Designing a minibinder against an acyl carrier-related protein

The target is the peptide maturation system acyl carrier-related protein of Faecalicatena contorta.

Target sequence: MCTINEFNKIMVKRSGIDFSQNTQLWNTPLLGNELNIPVRELILIYFDIESVFKFKVPEDEIIEGCFKTYDSILKMIKKYVTLEY

Starting binder: QSKYEKYLGISEEELKKAFEKKYGGSPKEVEKIVKKILNELKDISLEEMEKKSPRFKRAKKFLEFIIEEAEGDPIRAVEALLEFKKIFQ

Predicted starting complex, target first:
Amino acid sequence: MCTINEFNKIMVKRSGIDFSQNTQLWNTPLLGNELNIPVRELILIYFDIESVFKFKVPEDEIIEGCFKTYDSILKMIKKYVTLEY
Amino acid sequence: QSKYEKYLGISEEELKKAFEKKYGGSPKEVEKIVKKILNELKDISLEEMEKKSPRFKRAKKFLEFIIEEAEGDPIRAVEALLEFKKIFQ
């Protein structure tokens, strides 16, 4: 079962941030100075998403910057995976 | 000129200055750390890693994204290259 809770679990695990409780951070760059997520953790988020949601992130999504923010990752997942709320 | 300088667009001196600014330490301590890091990267070839692993082709695009997002931060750029080396070598 693929849920938004599973996505939020990945993000808490790797970033230490519960974005469901911090909606003001949804569009803040993950690697930017405010959030300052380590590069290692962002790489692991990428792998966790492919593992948990059972799909391969298309190159075009990566090139267009889908991993820039929580919101852009979520929007990308929604294109390829049906999420339960 | 090593391939990592081409991939990252940074010099050893830029990296030393960034380490001093972020973490402190004497110039001698910083130089030792930076030399160790760059020695780990001296033989890196993204082209060879791509030949060995089709999975790396997509991951290479992710590496390029990370380096672009790290614009102007030599430490993050080096971190990205080191982490990719660990994962795919």

Every structure and binding effect described here comes from prediction, not measurement.

What do the binder substitutions F62Y, A80V and E83R do to affinity for the target? Prediction: They lower it sharply, and no reliable bound structure emerges. In the starting binder, Phe62 on helix 5 nestles among the target's Leu42, Ile43, Tyr46, Ile62 and Phe67. On helix 6, Ala80 grazes target Val39 and Glu83 forms a salt bridge with target Arg40. A buried hydroxyl, crowding or charge repulsion could each be responsible.

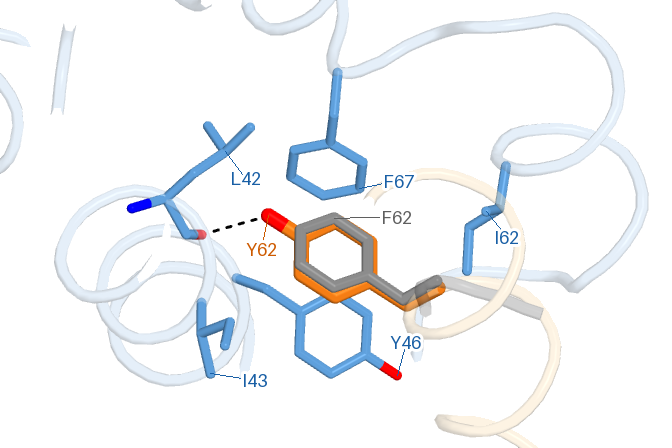
F62Y beside target Leu42, Ile43, Tyr46, Ile62 and Phe67, with the old side chain gray, the new one orange and target residues blue. Each close-up shows one of several predicted models, with close polar atoms joined by dashes; the text goes by what most predictions agree on, which may be fewer bonds.

Do R58Y, F62R and I87F strengthen or weaken the complex? Prediction: They weaken it greatly, leaving no dependable binding mode. In the starting binder, Arg58 pairs with target Glu50 and Ile87 rests on target Phe47. Placing a charged arginine in the hydrophobic pocket around Phe62 looks costly, but its effect is not isolated.

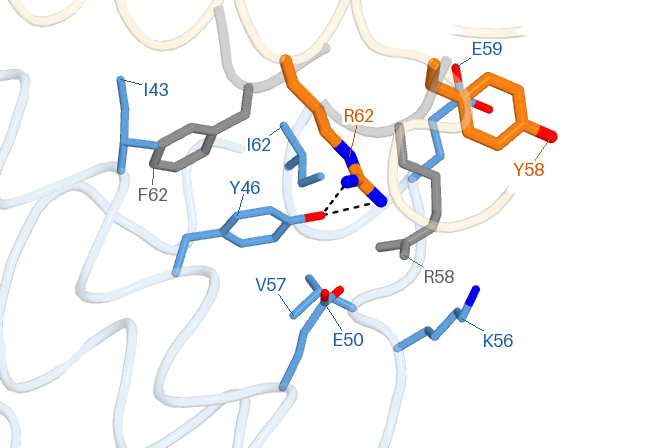
F62R and R58Y with target Ile43, Tyr46, Glu50, Lys56, Glu59 and Ile62.

Does the variant with R55K, P74I and R76K still hold onto the target as well as before? Prediction: Yes, and even better. Binder residue 55 leaves target Phe47 and sits near the like charge of target Lys56, while residue 74 makes no lasting contact in either form. Like the arginine before it, Lys76 hydrogen-bonds to target Asn36, and it adds a bond to the Leu31 backbone and contact with Val39. No one substitution can take the credit. All three are carried forward in the best design so far.

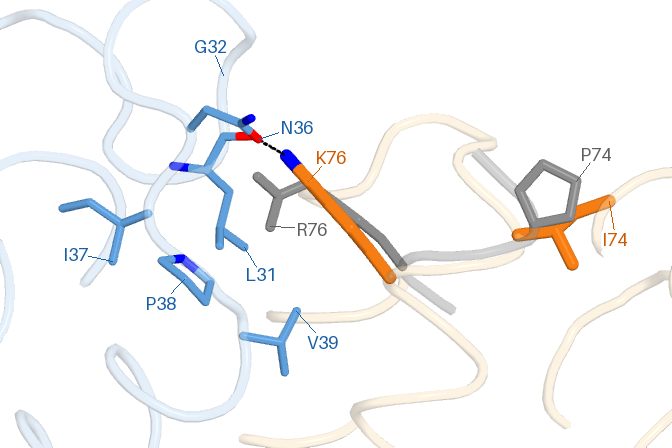
R76K and P74I with target Leu31, Asn36, Ile37 and Val39.

What does R58H do to the binder's affinity? Prediction: Nothing meaningful; affinity holds steady. Arg58 bonds to the target's Tyr46 and Glu50 but lies near its positive Lys56. Histidine gives up those interactions and packs against target Glu59 and Ile62, so losses and gains may cancel. Arginine stays.

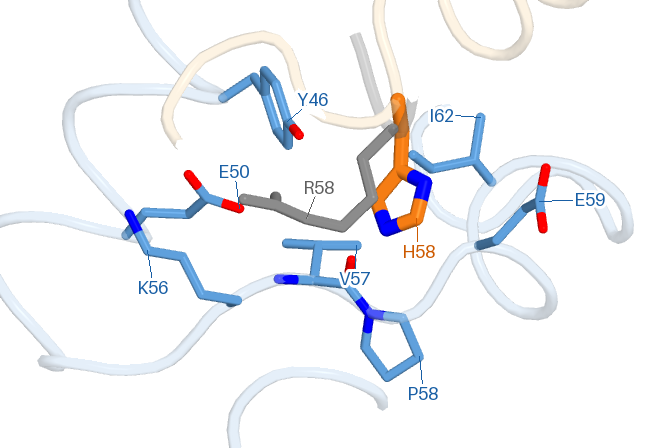
R58H with target Tyr46, Glu50, Lys56, Glu59 and Ile62.

Does F62D strengthen or weaken the complex? Prediction: It weakens it severely, and the binder finds no convincing placement. This time position 62 changes alone. Aspartate is short and charged, so it probably both leaves the target's hydrophobic pocket unfilled and pays heavily for shedding water.

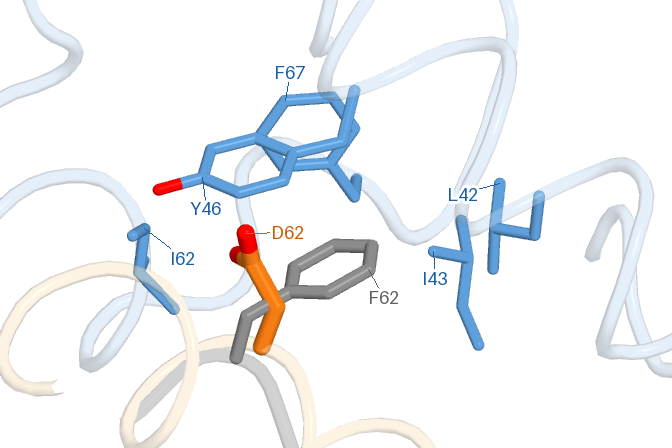
F62D, laid onto the earlier design's pose, with target Leu42, Ile43, Tyr46, Ile62 and Phe67.

Does the E69Y variant still hold on as well as before? Prediction: No, it holds on less well. Glu69, on binder helix 5, lies against target Leu31 and Lys68. Tyrosine keeps both contacts, reaches Pro29, and hydrogen-bonds to the backbone of Leu30 and Lys68. These additions may fail to repay the loss of a negative charge near that lysine.

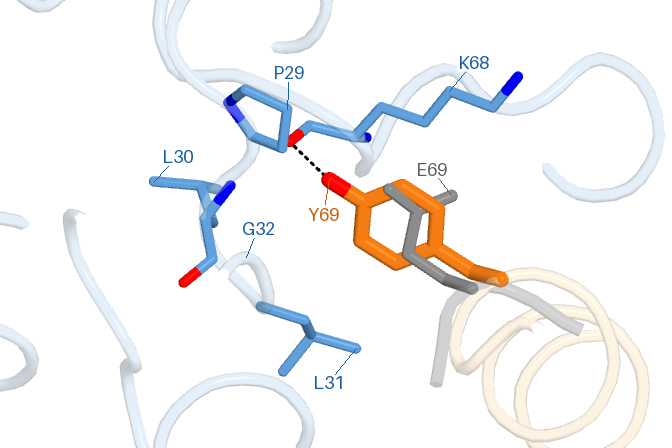
E69Y with target Pro29, Leu30, Leu31 and Lys68.

What does F84W do to the binder's affinity? Prediction: It lowers it substantially. Phe84, on binder helix 6, rests against target Ile43, whereas tryptophan keeps no consistent contact with the target. The larger ring system presumably cannot settle into the same space.

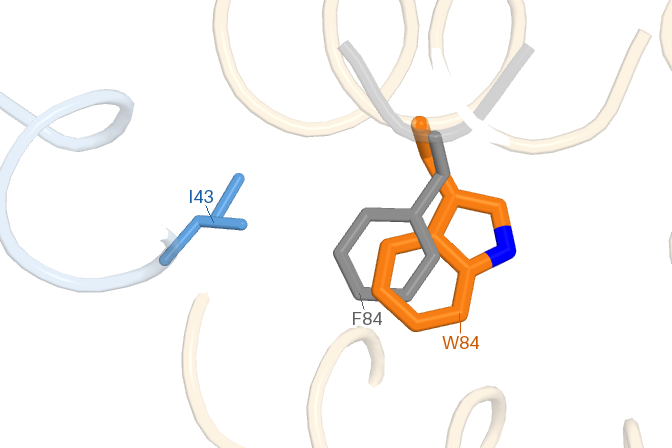
F84W beside target Ile43.

Does E69L strengthen or weaken the complex? Prediction: It weakens it greatly. Leucine touches target Leu31 and Lys68 just as glutamate does, although binder Lys76 slips off target Val39. The contacts hardly explain so large a drop. As with tyrosine, the missing negative charge is a plausible contributor.

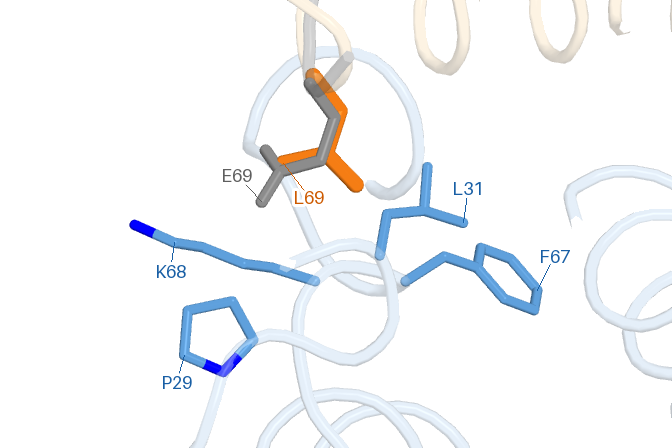
E69L with target Pro29, Leu31, Phe67 and Lys68.

Does the E79I variant still hold on as well as before? Prediction: No, its grip is weaker. Glu79, on binder helix 6, packs against target Val39. Isoleucine only brushes that valine, and binder Lys76 loses touch with it too. A hydrophobic neighbour seems to suit valine on paper, but this branched side chain may lack the reach.

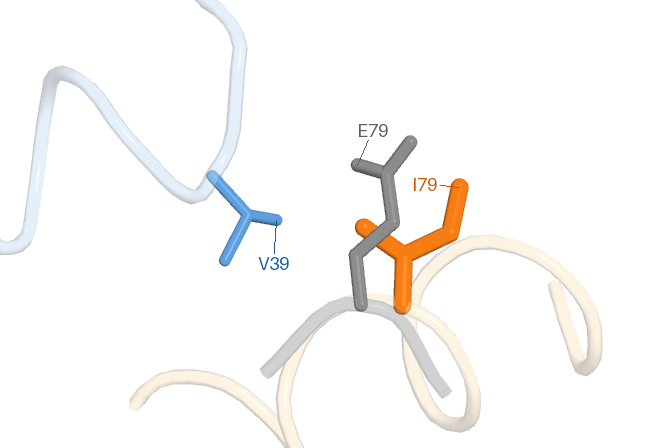
E79I beside target Val39.

What do K57M, A59V and F62V do to the binder's affinity? Prediction: They lower it steeply. Met57 keeps little of the lysine's contact with target Glu59. Binder Val59 packs on target Tyr46 and Phe47, where alanine only skims Tyr46. Val62 retains target Tyr46 and Ile62 but loses Leu42, Ile43 and Phe67. An underfilled pocket is the likeliest cause, though three positions change together.

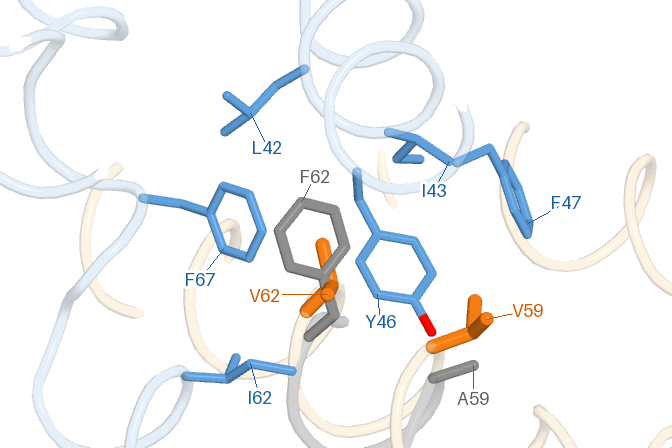
F62V and A59V with target Leu42, Ile43, Tyr46, Phe47, Ile62 and Phe67.

Does A59M strengthen or weaken the complex? Prediction: It strengthens it greatly. Ala59, on binder helix 5, scarcely reaches target Tyr46, while methionine lies against both Tyr46 and Phe47. Its long, flexible, sulfur-containing side chain suits aromatic rings and probably fills space that alanine leaves empty. Binder Lys55 also no longer sits close to target Lys56. A59M is carried forward into the best design so far.

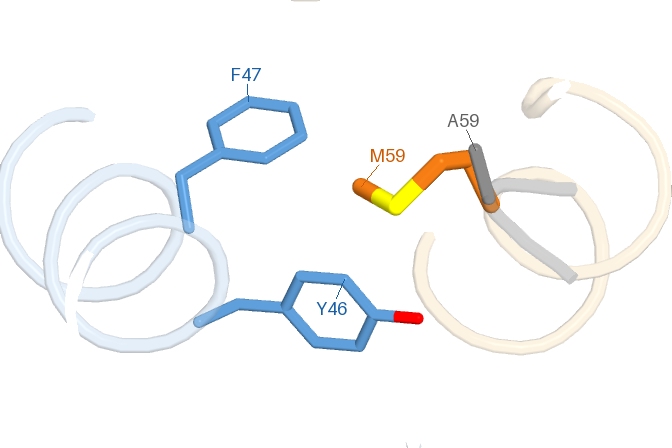
A59M with target Tyr46 and Phe47.

Does the variant with R58E, F62A and I87L still hold on as well as before? Prediction: No, it does far worse, with no trustworthy bound arrangement. The substitutions reverse a charge near target Lys56 and Glu59, remove the ring from the hydrophobic pocket, and reshape a contact with target Phe47. Losing the ring may well dominate, but the effects cannot be separated.

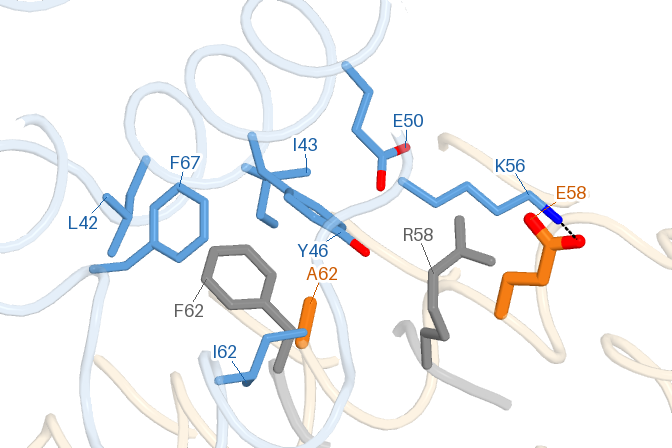
R58E and F62A with target Leu42, Ile43, Tyr46, Glu50, Lys56, Ile62 and Phe67.

What does A80Y do to the binder's affinity? Prediction: It lowers it sharply. Where alanine only grazes target Val39, tyrosine packs against it and hydrogen-bonds to the target's Leu31 backbone. However, binder Lys76 loses its bonds to Leu31 and Asn36, and binder Glu79 loses Val39. The bulky ring appears to make its contacts by displacing its neighbours.

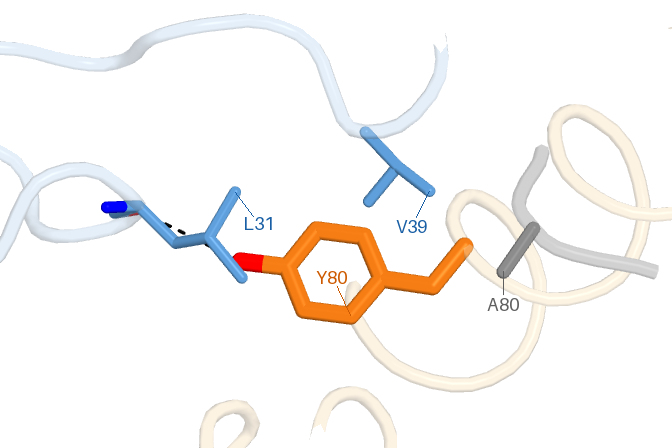
A80Y with target Leu31 and Val39.

Do M59A, F62I and E69Y strengthen or weaken the complex? Prediction: They weaken it greatly. Back as alanine, binder residue 59 keeps target Phe47 but loses Tyr46. The isoleucine at binder position 62 misses target Leu42 and Ile43, and Tyr69 again reaches target Pro29. Undoing the methionine and adding the tyrosine are both expected to hurt, so the isoleucine's share is unknown.

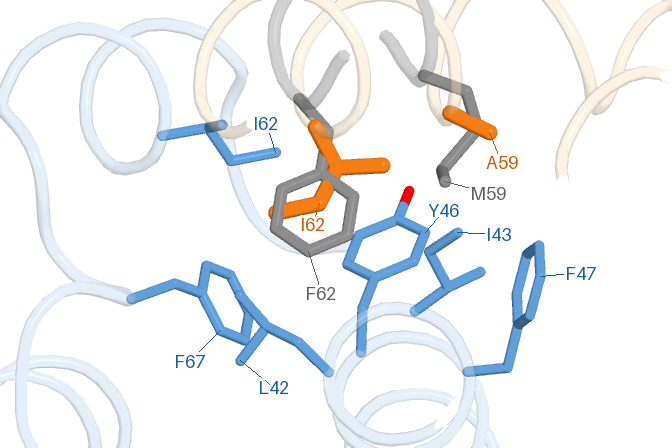
F62I and M59A with target Leu42, Ile43, Tyr46, Phe47, Ile62 and Phe67.

Does the K76L variant still hold on as well as before? Prediction: Yes, about as well. Leucine gives up the lysine's hydrogen bonds to target Leu31 and Asn36 and leans on target Val39 instead, while binder Ile66 gains contact with Leu31. Packing can apparently replace those bonds, which suggests their loss alone does not explain the A80Y result. Lysine stays.

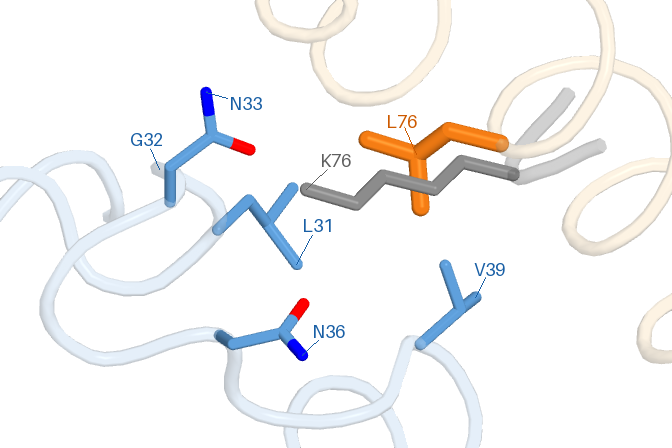
K76L with target Leu31, Asn36 and Val39.

What does E69K do to the binder's affinity? Prediction: It lowers it. Lysine loses the glutamate's contact with target Lys68 and only skims target Leu31. Like charges may be pushing apart. This fits a preference for a negative side chain here, although Glu69 shows no salt bridge and charge alone does not explain why leucine fares worse than lysine.

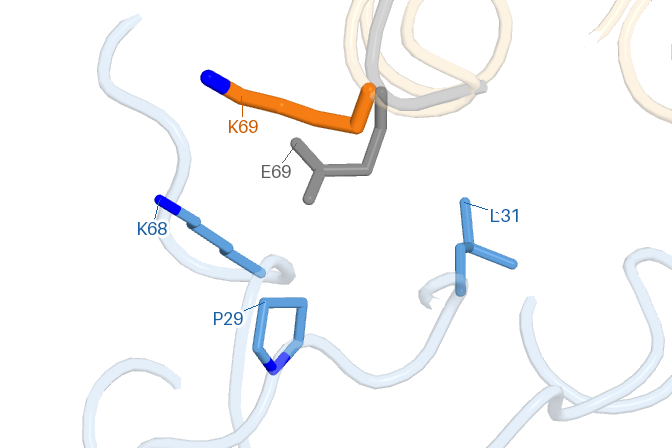
E69K with target Pro29, Leu31 and Lys68.

Does F88M strengthen or weaken the complex? Prediction: It weakens it. Phe88, near the end of binder helix 6, makes only glancing contact with target Phe47, and methionine makes none that lasts. So small a change leaves the result largely unexplained; perhaps the ring supports the binder's own packing.

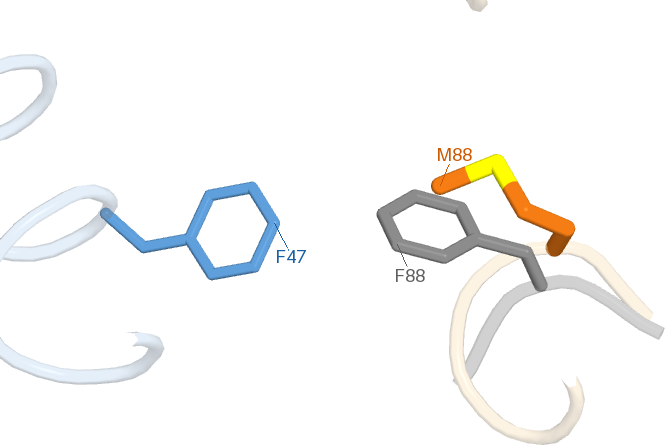
F88M beside target Phe47.

Does the variant with K57A, R58Y and E83S still hold on as well as before? Prediction: No, it holds on less well. Ala57 loses a faint contact with target Glu59, Tyr58 hydrogen-bonds to the target's Val57 backbone, and Ser83 keeps target Arg40 but loses Ile43. Binder Lys55 gains a salt bridge with target Glu50, yet binder Met59 comes off target Phe47. Thinner hydrophobic packing may outweigh the new polar bonds, though no single substitution can be blamed.

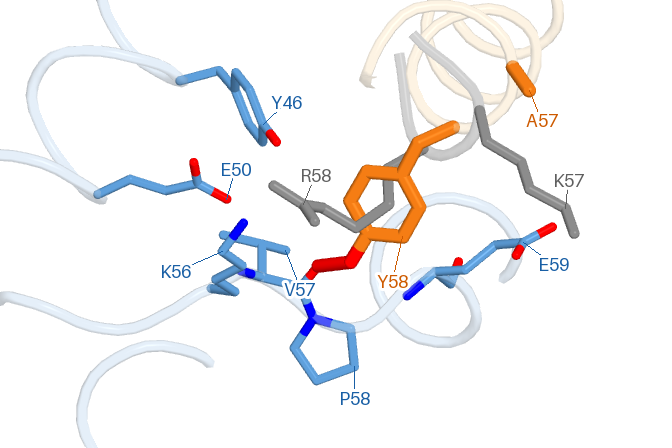
R58Y and K57A with target Tyr46, Glu50, Lys56, Val57 and Glu59.

What does F62L do to the binder's affinity? Prediction: Nothing meaningful; it stays about level. Leucine keeps the target's Ile43, Tyr46, Ile62 and Phe67, and binder Ile66 picks up the lost contact with Leu42. The pocket seems to need enough hydrophobic bulk of a suitable shape, without requiring a ring. Phenylalanine stays.

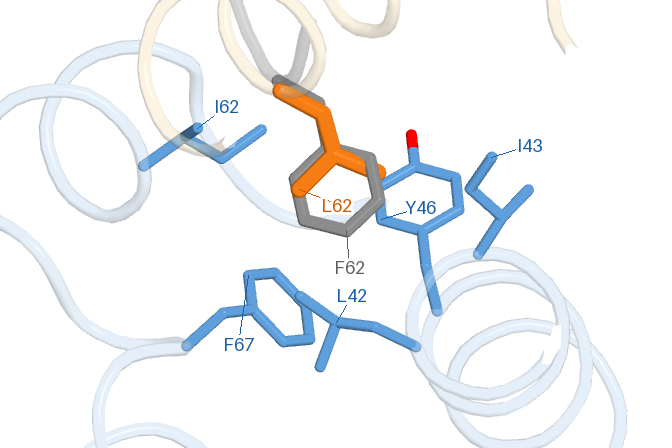
F62L with target Leu42, Ile43, Tyr46, Ile62 and Phe67.

The best design overall carries R55K, A59M, P74I and R76K. It is predicted to bind far better than the starting binder, with a confidently modelled interface.

Final binder: QSKYEKYLGISEEELKKAFEKKYGGSPKEVEKIVKKILNELKDISLEEMEKKSPKFKRMKKFLEFIIEEAEGDIIKAVEALLEFKKIFQ

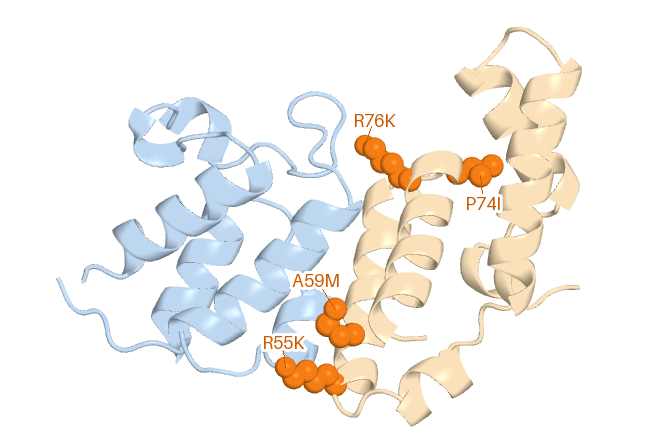
The whole final complex, with the target pale blue, the binder pale orange and side chains that differ from the start as orange spheres.

What, then, does this target want from a binder? The predictions favor well-fitted hydrophobic side chains on helices 5 and 6. Binder position 62 needs phenylalanine or leucine in the pocket formed by target Leu42, Ile43, Tyr46, Ile62 and Phe67. Methionine at binder position 59, against target Tyr46 and Phe47, gives the clearest gain. Phe84 on target Ile43 is worth keeping, as is Phe88. Binder Lys61, Phe65, Ile66, Glu83 and Ile87 also line the interface, but none is tested alone.

Elsewhere on the binder, the predictions favor glutamate at 69, beside target Lys68, glutamate at 79, against target Val39, and a small residue at 80. Position 58 accepts arginine or histidine, and position 76 lysine or leucine. They argue against charged or undersized residues at 62, bulky replacements such as Tyr80 and Trp84, and assuming that extra contacts make a stronger complex.